# A nanobody at the surface of NosA

The starting design is a 113-residue nanobody modelled against NosA, a type III export apparatus protein from Vibrionaceae. Every structure and binding outcome here is a computer prediction, not a measurement.

Target: MLDQMMKSLAVTLGVEDFIASNNGSYDIEVDQMSLTIRKQSSWLVWETVLPFQFEQHLNYQQEQALKHCMQLSLKTLRNAQSTLTVDHNNQLMVQGKMSMVNAAQEEFYSQLSQHVNLVAQFSDLLEHQSVNHSVNHRVWIP

Starting nanobody: QVQLQESGGGLVQAGGSLRLSCAASGNPLSLAIMGWYRQAPGKEREFVAAINIFGGTNYADSVKGRFTISRDNAKNTVYLQMNSLKPEDTAVYYCASGRGDYWGQGTQVTVSS

Co-folded model of the target and the binder:
């Protein structure tokens, strides 16, 4: 079922078929942001690792970036199935899931669309630690 | 490398409509998030609209309900349909891709009262 959903996605995007990895997962790159999609039991799971290592000693700018990410997460809580979390390597990530039972391709696209927008916003907030640039040159606001 | 070229700007009376186009060359846009920004004289560049690869859109509050972004991957082109134009919409409009990695040269939109 994941393979068929990924075939349909490639047709919709107008790109070549996506090829599963040895473990059955799929990887897509959107503007240098990775998106991994996999089956886990009866769930479709999608995730993106963010370039932020969670550690005990954060500087002020890192702390502020994390606070802004959490505020953004709260604003999207009711609509998105993708949430900010920390993986087993203490890296910040965004993960979402949906049940494969009666899964609709349209809902899959909708959730992936929201996921990509959230990842872009989180990535911008995390990269926004330099104060020497105009905000109008460094910010995507989906 | 992506090169972006905007077109469709011009002079229009308040309440009128324009459609901007952004044609890309170099690489296909099919896996790129695309957006429109604008800059009025003496102001900072501001976000107008964005569209992701799945067709999900987002708009600045000042343009919601009046502007519509769309994409045609076969033509490697992104559009901005601007309706119910106001003098406050007067600006140079820029197309951008790659989360701001690539920008066009801009097209002037002037809305007369």
């Amino acid at each position: 079922m994941l393979d068929q959903m990924m075939k349909s996605l490639a047709v919709t995007l107008g790109v070549e078929d996506f090829i599963a990895s040895n473990n059955g997962s799929y990887d897509i790159e959107v503007d240098q942001m990775s998106l991994t999609i996999r089956k886990q039991s009866s769930w479709l799971v999608w995730e993106t690792v963010l370039p932020f290592q969670f550690e005990q000693h954060l500087n002020y700018q890192q702390e502020q970036a994390l606070k802004h990410c959490m505020q953004l997460s709260l604003k999207t809580l009711r609509n998105a199935q993708s949430t900010l979390t920390v993986d087993h390597n203490n890296q910040l990530m965004v993960q979402g899931k949906m049940s494969m039972v009666n899964a609709a391709q349209e809902e899959f696209y909708s959730q992936l669309s929201q996921h990509v927008n959230l990842v872009a916003q989180f990535s911008d907030l995390l990269e926004h630690q330099s104060v020497n640039h105009s905000v109008n040159h460094r910010v995507w606001i989906p | 490398q992506v090169q972006l070229q905007e077109s469709g700007g011009g002079l229009v009376q308040a309440g009128g409509s324009l459609r901007l186009s952004c044609a890309a060359s170099g690489n296909p846009l099919s896996l790129a998030i695309m957006g429109w920004y604008r800059q009025a004289p003496g102001k900072e560049r501001e976000f107008v609209a964005a569209i992701n690869i799945f067709g999900g859109t987002n708009y600045a509050d000042s343009v919601k309900g009046r502007f519509t972004i769309s994409r045609d991957n076969a033509k490697n082109t992104v559009y901005l349909q601007m309706n119910s134009l106001k003098p406050e919409d007067t600006a140079v409009y820029y197309c951008a891709s790659g989360r701001g990695d690539y920008w066009g040269q801009g097209t002037q939109v002037t809305v007369s009262s």

Residues are numbered sequentially along each chain, not by an antibody scheme. The binder's CDR1 runs alongside target D31, forming backbone hydrogen bonds through L31 and I33. In CDR2, I53 and F54 lie against a hydrophobic patch that includes target L9, L13, V30 and L112, while N52 hydrogen-bonds to target S113 and N117. CDR3 offers R99 to the target's acidic D124 and E127, and framework residues Y37 and F47 meet the target's C-terminal tail.

## The binding loops

Q: Take G98V, in the binder's CDR3. Is it worth making?

A: Probably, yes: a gain in binding is predicted. The glycine only grazes target D31 and W140, and the valine only grazes W140, so direct contact explains little. The pose shifts, however. Binder P28 reaches target V15, and L29 and A32 engage target D31, while I33 and I53 leave target V30. Valine may act by restricting a flexible loop. G98V is carried forward.

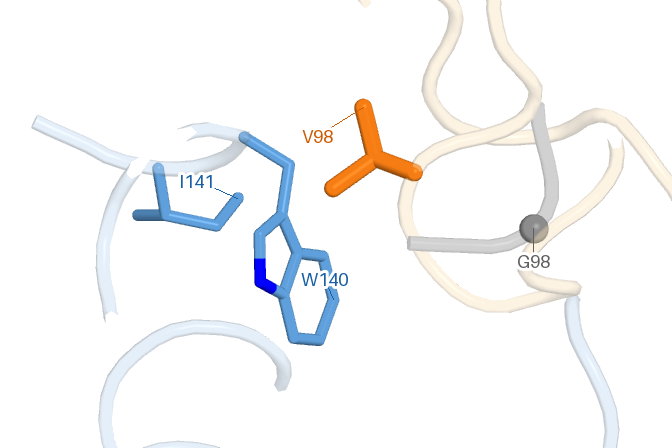
G98V near target W140 and I141, with the old binder laid onto the new pose; in close-ups the old side chain is gray, the new one orange and the target blue. Dashes in these pictures mark polar contacts in a single prediction; the discussion ignores those that don't recur across predictions.

Q: Would L29Y/S30E/G55H, spanning CDR1 and CDR2, compromise the binder's hold?

A: Yes, the hold is predicted to loosen. Y29 keeps the leucine's contacts with target V15 and D31 and adds F18, I28 and V30. H55 hydrogen-bonds to target Y109, where glycine merely brushed S113. Meanwhile, binder I53 loses target L13, and R99 stops packing against target D31. E30, like the serine, hardly meets D31, though it may bring an unwelcome negative charge nearby. No single replacement can be blamed, but added contacts evidently need not improve a design.

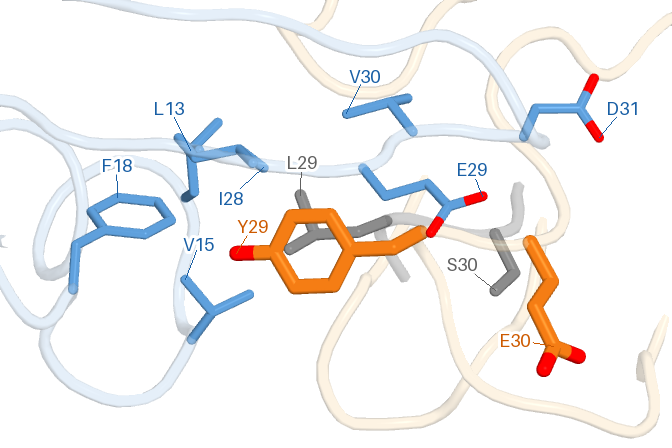
L29Y and S30E, with target L13, V15, F18, I28, V30 and D31.

Q: Would the CDR2 variant F54E outcompete the best design so far?

A: No, it is predicted to lose badly, and no reliable pose emerges. The phenylalanine rests against target L9, L13, L112, S113 and V116. Glutamate probably fails because it replaces a broad nonpolar ring with a charge that is costly to bury.

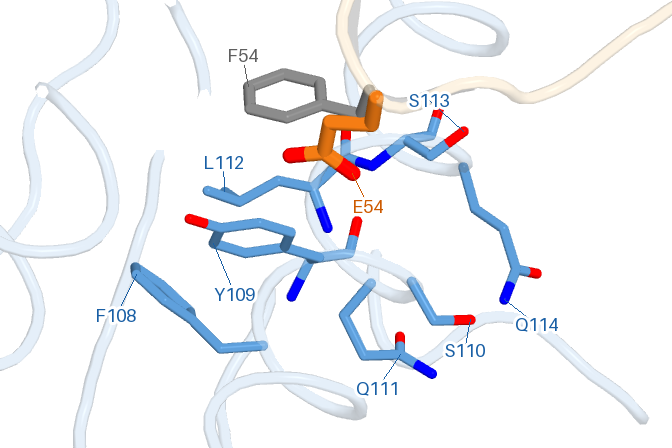
F54E laid onto the earlier design's pose, beside target Y109, L112 and S113.

Q: Does G56D, further along CDR2, bring stronger binding?

A: Yes, stronger binding is predicted. Glycine offers target S113 only a backbone hydrogen bond, whereas aspartate bonds to both S113 and N117. A short carboxylate plausibly suits these polar helix residues, which can donate hydrogen bonds. The pose also shifts: binder L31 and I33 gain contacts with target D31 as L29 and A32 lose theirs, P28 leaves target V15, and Y37 settles against target R138. G56D joins G98V.

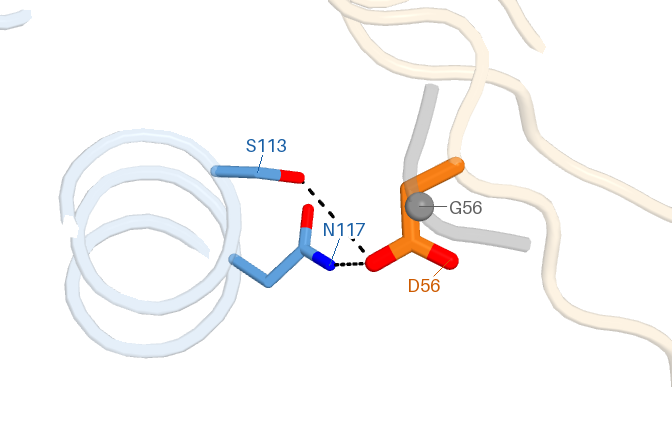
G56D, with target S113 and N117.

Q: Is A32K/V98A/Y102F, in CDR1 and CDR3, worth trying?

A: Probably so, as binding is predicted to improve. K32 packs against target D31, which alanine scarcely reached, and a positive side chain may be welcome beside that acid. A98 keeps the backbone hydrogen bond that valine now makes to D31, but gives up target R138 and V139. Position 102 has no lasting contact either way. Elsewhere, binder S97 gains a hydrogen bond to D31, while I33 loses target V116. The credit belongs to the set, which is carried forward with G56D.

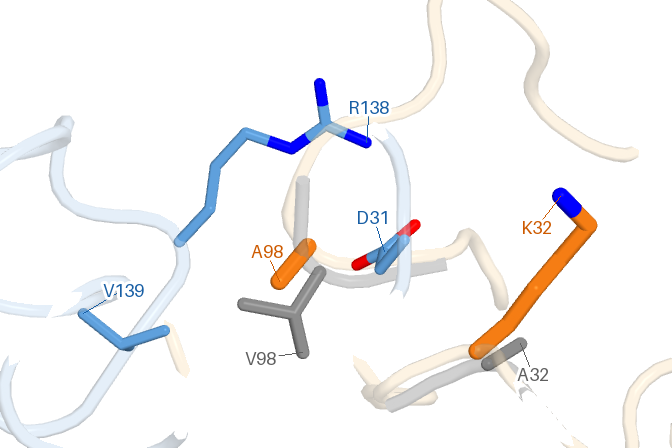
V98A and A32K, with target D31, R138 and V139.

## Around the target's tail and D31 loop

Q: Would A96P, at the base of CDR3, weaken the grip on the target?

A: Yes, a severe weakening is predicted. Alanine only skims target R138, and proline has no stable contact. Binder A50 gains target W140, but F47 loses R138 and W140, and E44 loses target V135. Proline restricts the backbone and lacks an amide hydrogen, so it may distort the surface that receives the tail.

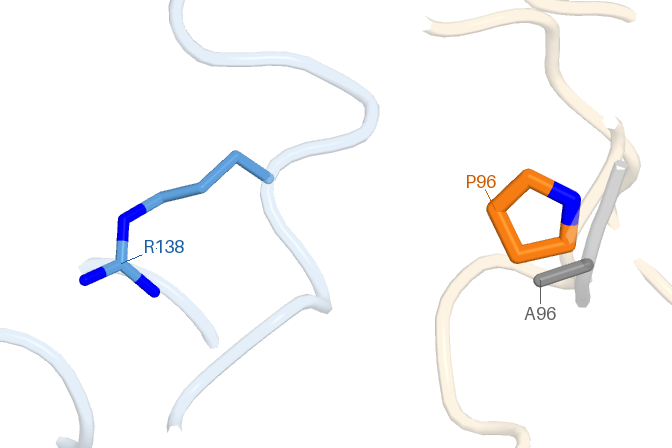
A96P, with target R138.

Q: Could Y59W, at the end of CDR2, beat the best design so far?

A: No, it is expected to lose. Tyrosine is only fleetingly near target W140, and the larger tryptophan finds no steady partner. Binder E44, F47 and N52 lose packing against target V135, R138 and N117, respectively. The effect seems indirect, and the contacts at position 59 do not explain it.

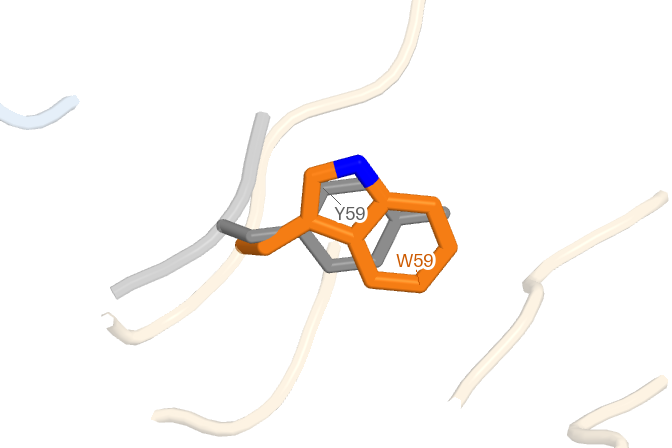
Y59W, with no target residue close enough to be drawn.

Q: Does I53F/A98Y/R99M, across CDR2 and CDR3, strengthen binding?

A: No, predicted binding falls sharply, leaving no dependable pose. I53 normally fits against target L13 and V30, A98 and R99 bond to target D31 through their backbones, and R99 forms a salt bridge with target E127. The new rings may crowd their sites, and methionine cannot supply the charge, but these effects cannot be separated.

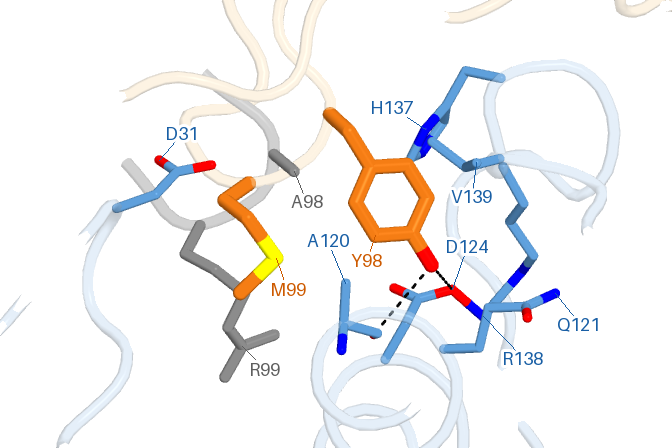
R99M and A98Y, with target residues including D31, D124 and R138.

Q: How about K32L in CDR1: is it worthwhile?

A: Probably not; binding is predicted to fall. Leucine packs against target D31 just as lysine does, yet binder S97 and A98 lose their hydrogen bonds to that residue, and E44 leaves target V135. This suggests that lysine's charge helps near the acid, even though no salt bridge is seen.

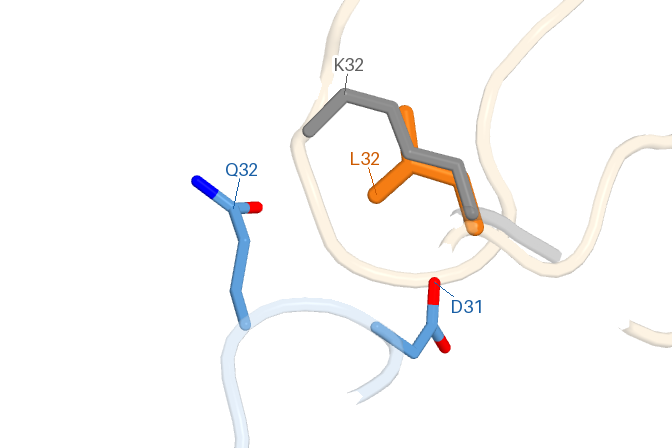
K32L, with target D31 and Q32.

Q: Is Y59Q likely to loosen the binder's hold?

A: Yes, a looser hold is expected. Glutamine lacks even tyrosine's marginal contact with target W140. Binder E44 loses target V135, and S97 loses its hydrogen bond to target D31. Since both a larger ring and a flexible amide fare worse, tyrosine may support the binder's own structure here.

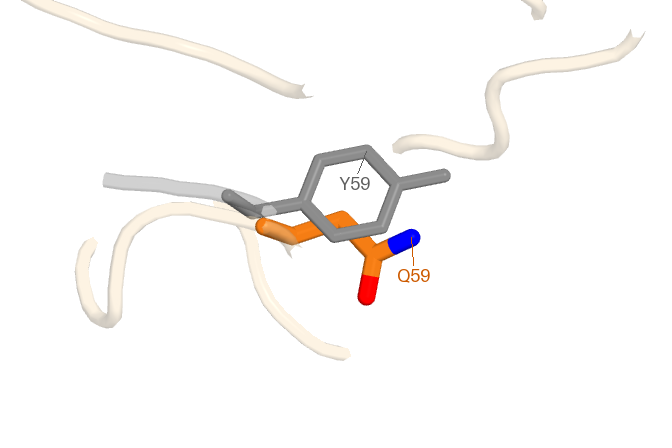
Y59Q, with no target residue near enough to show.

## The helical face and the D31 pocket

Q: Would F54Y/S97N/R99N win the target from the best design so far?

A: No, it is predicted to fall far behind, with no trustworthy pose. Y54 adds a hydroxyl to the ring that sits among target L9, L13, Y109 and L112. N97 enlarges a serine that bonds to target D31 and R138, and N99 lacks the charge that pairs with target E127. Any of these could contribute.

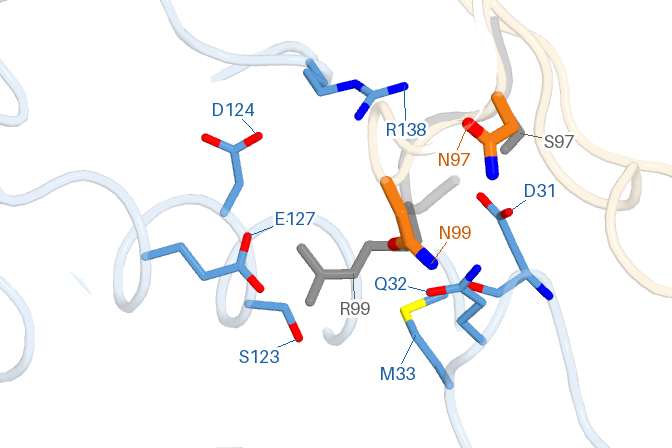
R99N and S97N laid onto the earlier design's pose, with target residues including D31, M33, E127 and R138.

Q: Does tighter binding follow from N52Y/Y59I/G100F?

A: No, binding is predicted to be much weaker, and the pose is unresolved. N52 is a compact amide bonded to target S113 and N117, an arrangement tyrosine is unlikely to reproduce. G100 bonds through its backbone to target R138, where a ring may not fit. Position 59 also loses its tyrosine, so the cause remains uncertain.

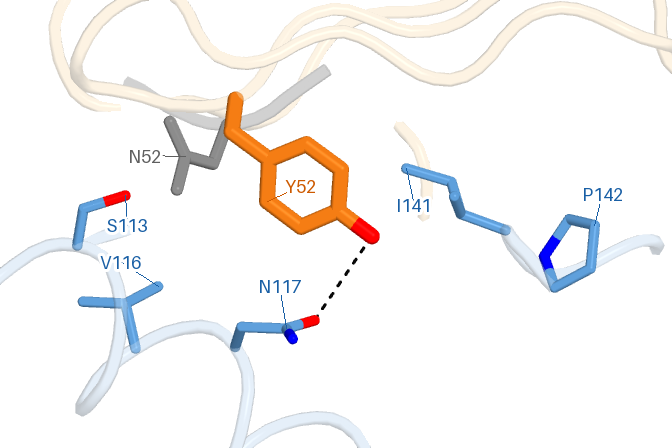
N52Y, with target S113, V116, N117, I141 and P142.

Q: Is there anything to gain from A98D in CDR3?

A: Probably not, since a large loss of binding is predicted. Alanine makes a backbone hydrogen bond to target D31, whereas aspartate puts a negative charge close to that acid. Repulsion is the likely explanation. The pose shifts, and although binder N73 gains a bond to target L13, I33 loses its bond to D31 and L31 leaves target V15.

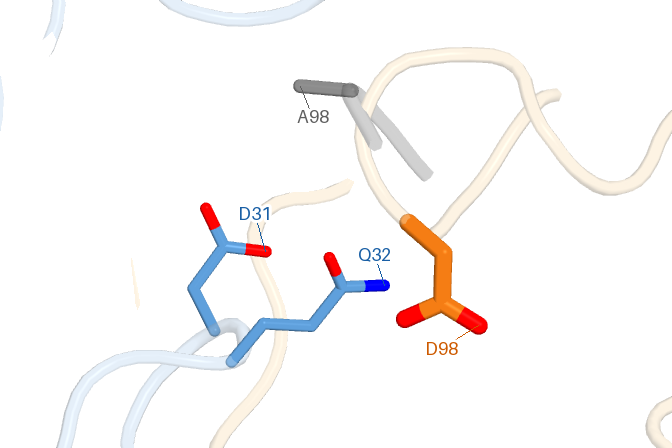
A98D beside target D31 and Q32, with the old binder laid onto the new pose.

Q: Would N52P/I53L/F54V, all in CDR2, undermine the hold?

A: Yes, drastically in the prediction, which yields no credible pose. Proline removes the amide that bonds to target S113 and N117, leucine alters the shape presented to target L13 and V30, and valine is much smaller than the ring at 54. All are nonpolar, so hydrophobicity alone appears insufficient, though their individual effects are unknown.

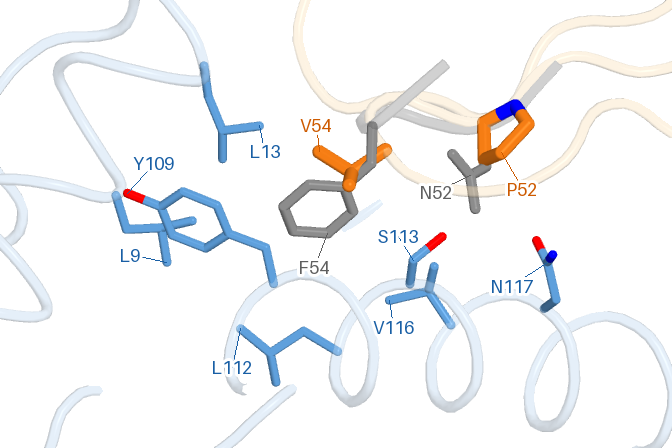
F54V and N52P laid onto the earlier design's pose, with target L9, L13, Y109, L112, S113, V116 and N117.

Q: Would the CDR3 variant S97Q outdo the best design so far?

A: No, it is expected to lose by a wide margin. Glutamine still hydrogen-bonds to target D31 and also packs against it, but serine's backbone bond to target R138 is gone. Binder R99 gains a salt bridge with target D124, while L31, E44 and F47 lose target V15, V135 and W140, respectively. The longer side chain may disturb the spacing between the D31 loop and the tail.

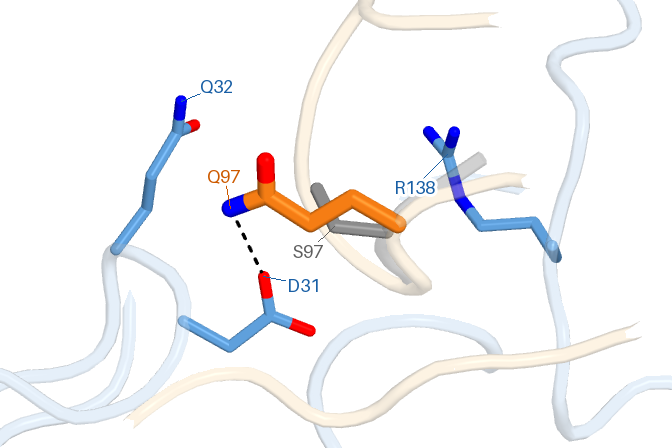
S97Q, with target D31, Q32 and R138.

Q: Does A96D/R99W/G100Y, within CDR3, improve binding?

A: No, a steep decline is predicted, without a convincing pose. Binder A96 and G100 are small residues next to target R138, and R99 pairs with target E127. Aspartate might seem a good partner for R138, but it arrives with bulky rings and the loss of that salt bridge, so it cannot be judged alone.

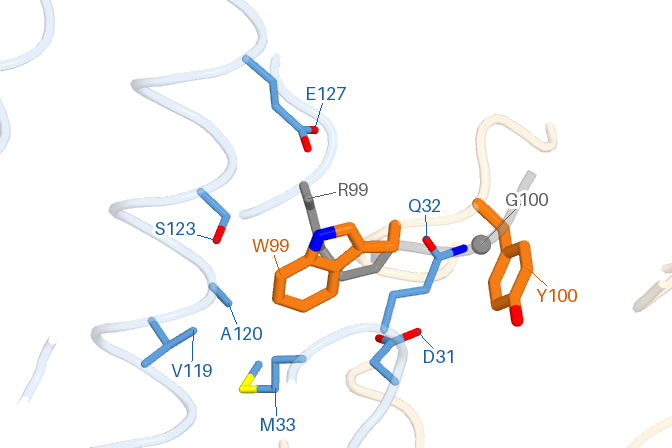
R99W and G100Y, with target residues including D31, M33, S123 and E127.

Q: Would L31I, in CDR1, be worth the change?

A: Probably not; predicted binding drops a long way. Isoleucine keeps the backbone hydrogen bond with target D31 but loses leucine's packing against target V15. Binder Y37 and F47 also lose target R138, and new contacts, including S30 with target L13 and D101 with target Q32, do not compensate. Branching closer to the backbone seems to give the wrong shape here.

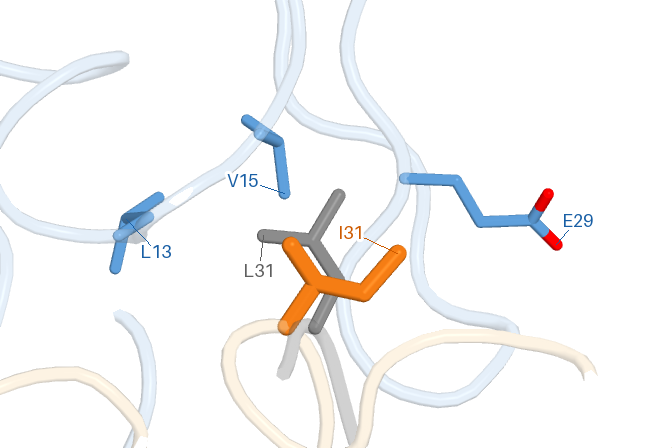
L31I, with target L13, V15 and E29.

Q: Would R99W on its own compromise the hold?

A: Yes, a much weaker hold is predicted. Tryptophan packs broadly, against target D31, Q32, M33, S123 and R138, but arginine's salt bridge with E127 and backbone bond to D31 disappear. The pose shifts, and binder F47 loses R138. Extra packing apparently cannot replace those polar interactions, consistent with the poor showing of every variant that removes R99.

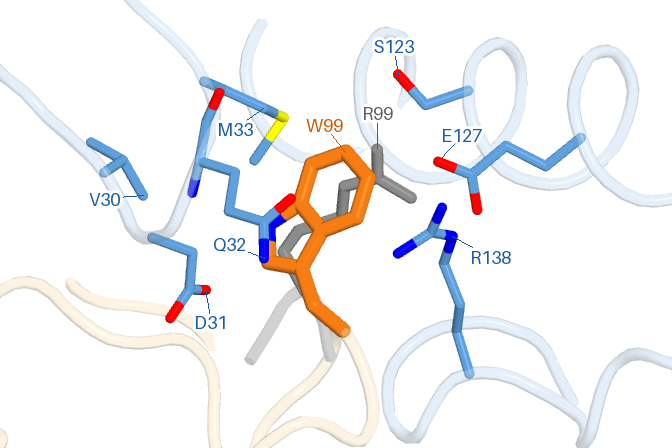
R99W, with target V30, D31, Q32, M33, S123, E127 and R138.

## What NosA wants from a binder

The best design overall is A32K/G56D/G98A/Y102F relative to the start. It has a confidently modelled interface and far better predicted binding than the starting design.

Final nanobody: QVQLQESGGGLVQAGGSLRLSCAASGNPLSLKIMGWYRQAPGKEREFVAAINIFGDTNYADSVKGRFTISRDNAKNTVYLQMNSLKPEDTAVYYCASARGDFWGQGTQVTVSS

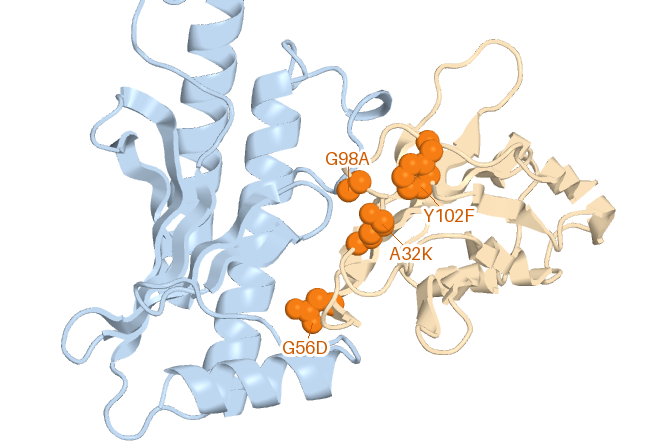
The final complex, with the target pale blue, the binder pale orange and the side chains that differ from the start as orange spheres.

The predictions favor surrounding target D31 with hydrogen bonds, from the backbones of binder L31, I33, A98 and R99 and the side chain of S97. They prefer leucine at 31 against target V15, lysine over leucine at 32, and a small, uncharged residue at 98. Arginine at 99 supplies the positive charge for target E127.

On the helical face, they favor nonpolar I53 and F54 against the patch around target L13, flanked by short polar side chains, N52 and D56, near target S113 and N117. The tail, from R138 to W140, rests against binder Y37, F47, N58 and W103, with backbone bonds from S97 and G100. Tyrosine remains preferred at 59 despite its minimal contact.

The predictions disfavor an acid at 54 or 98, proline at 96, a longer side chain at 97, isoleucine at 31, and trading the charge at 99 for bulk.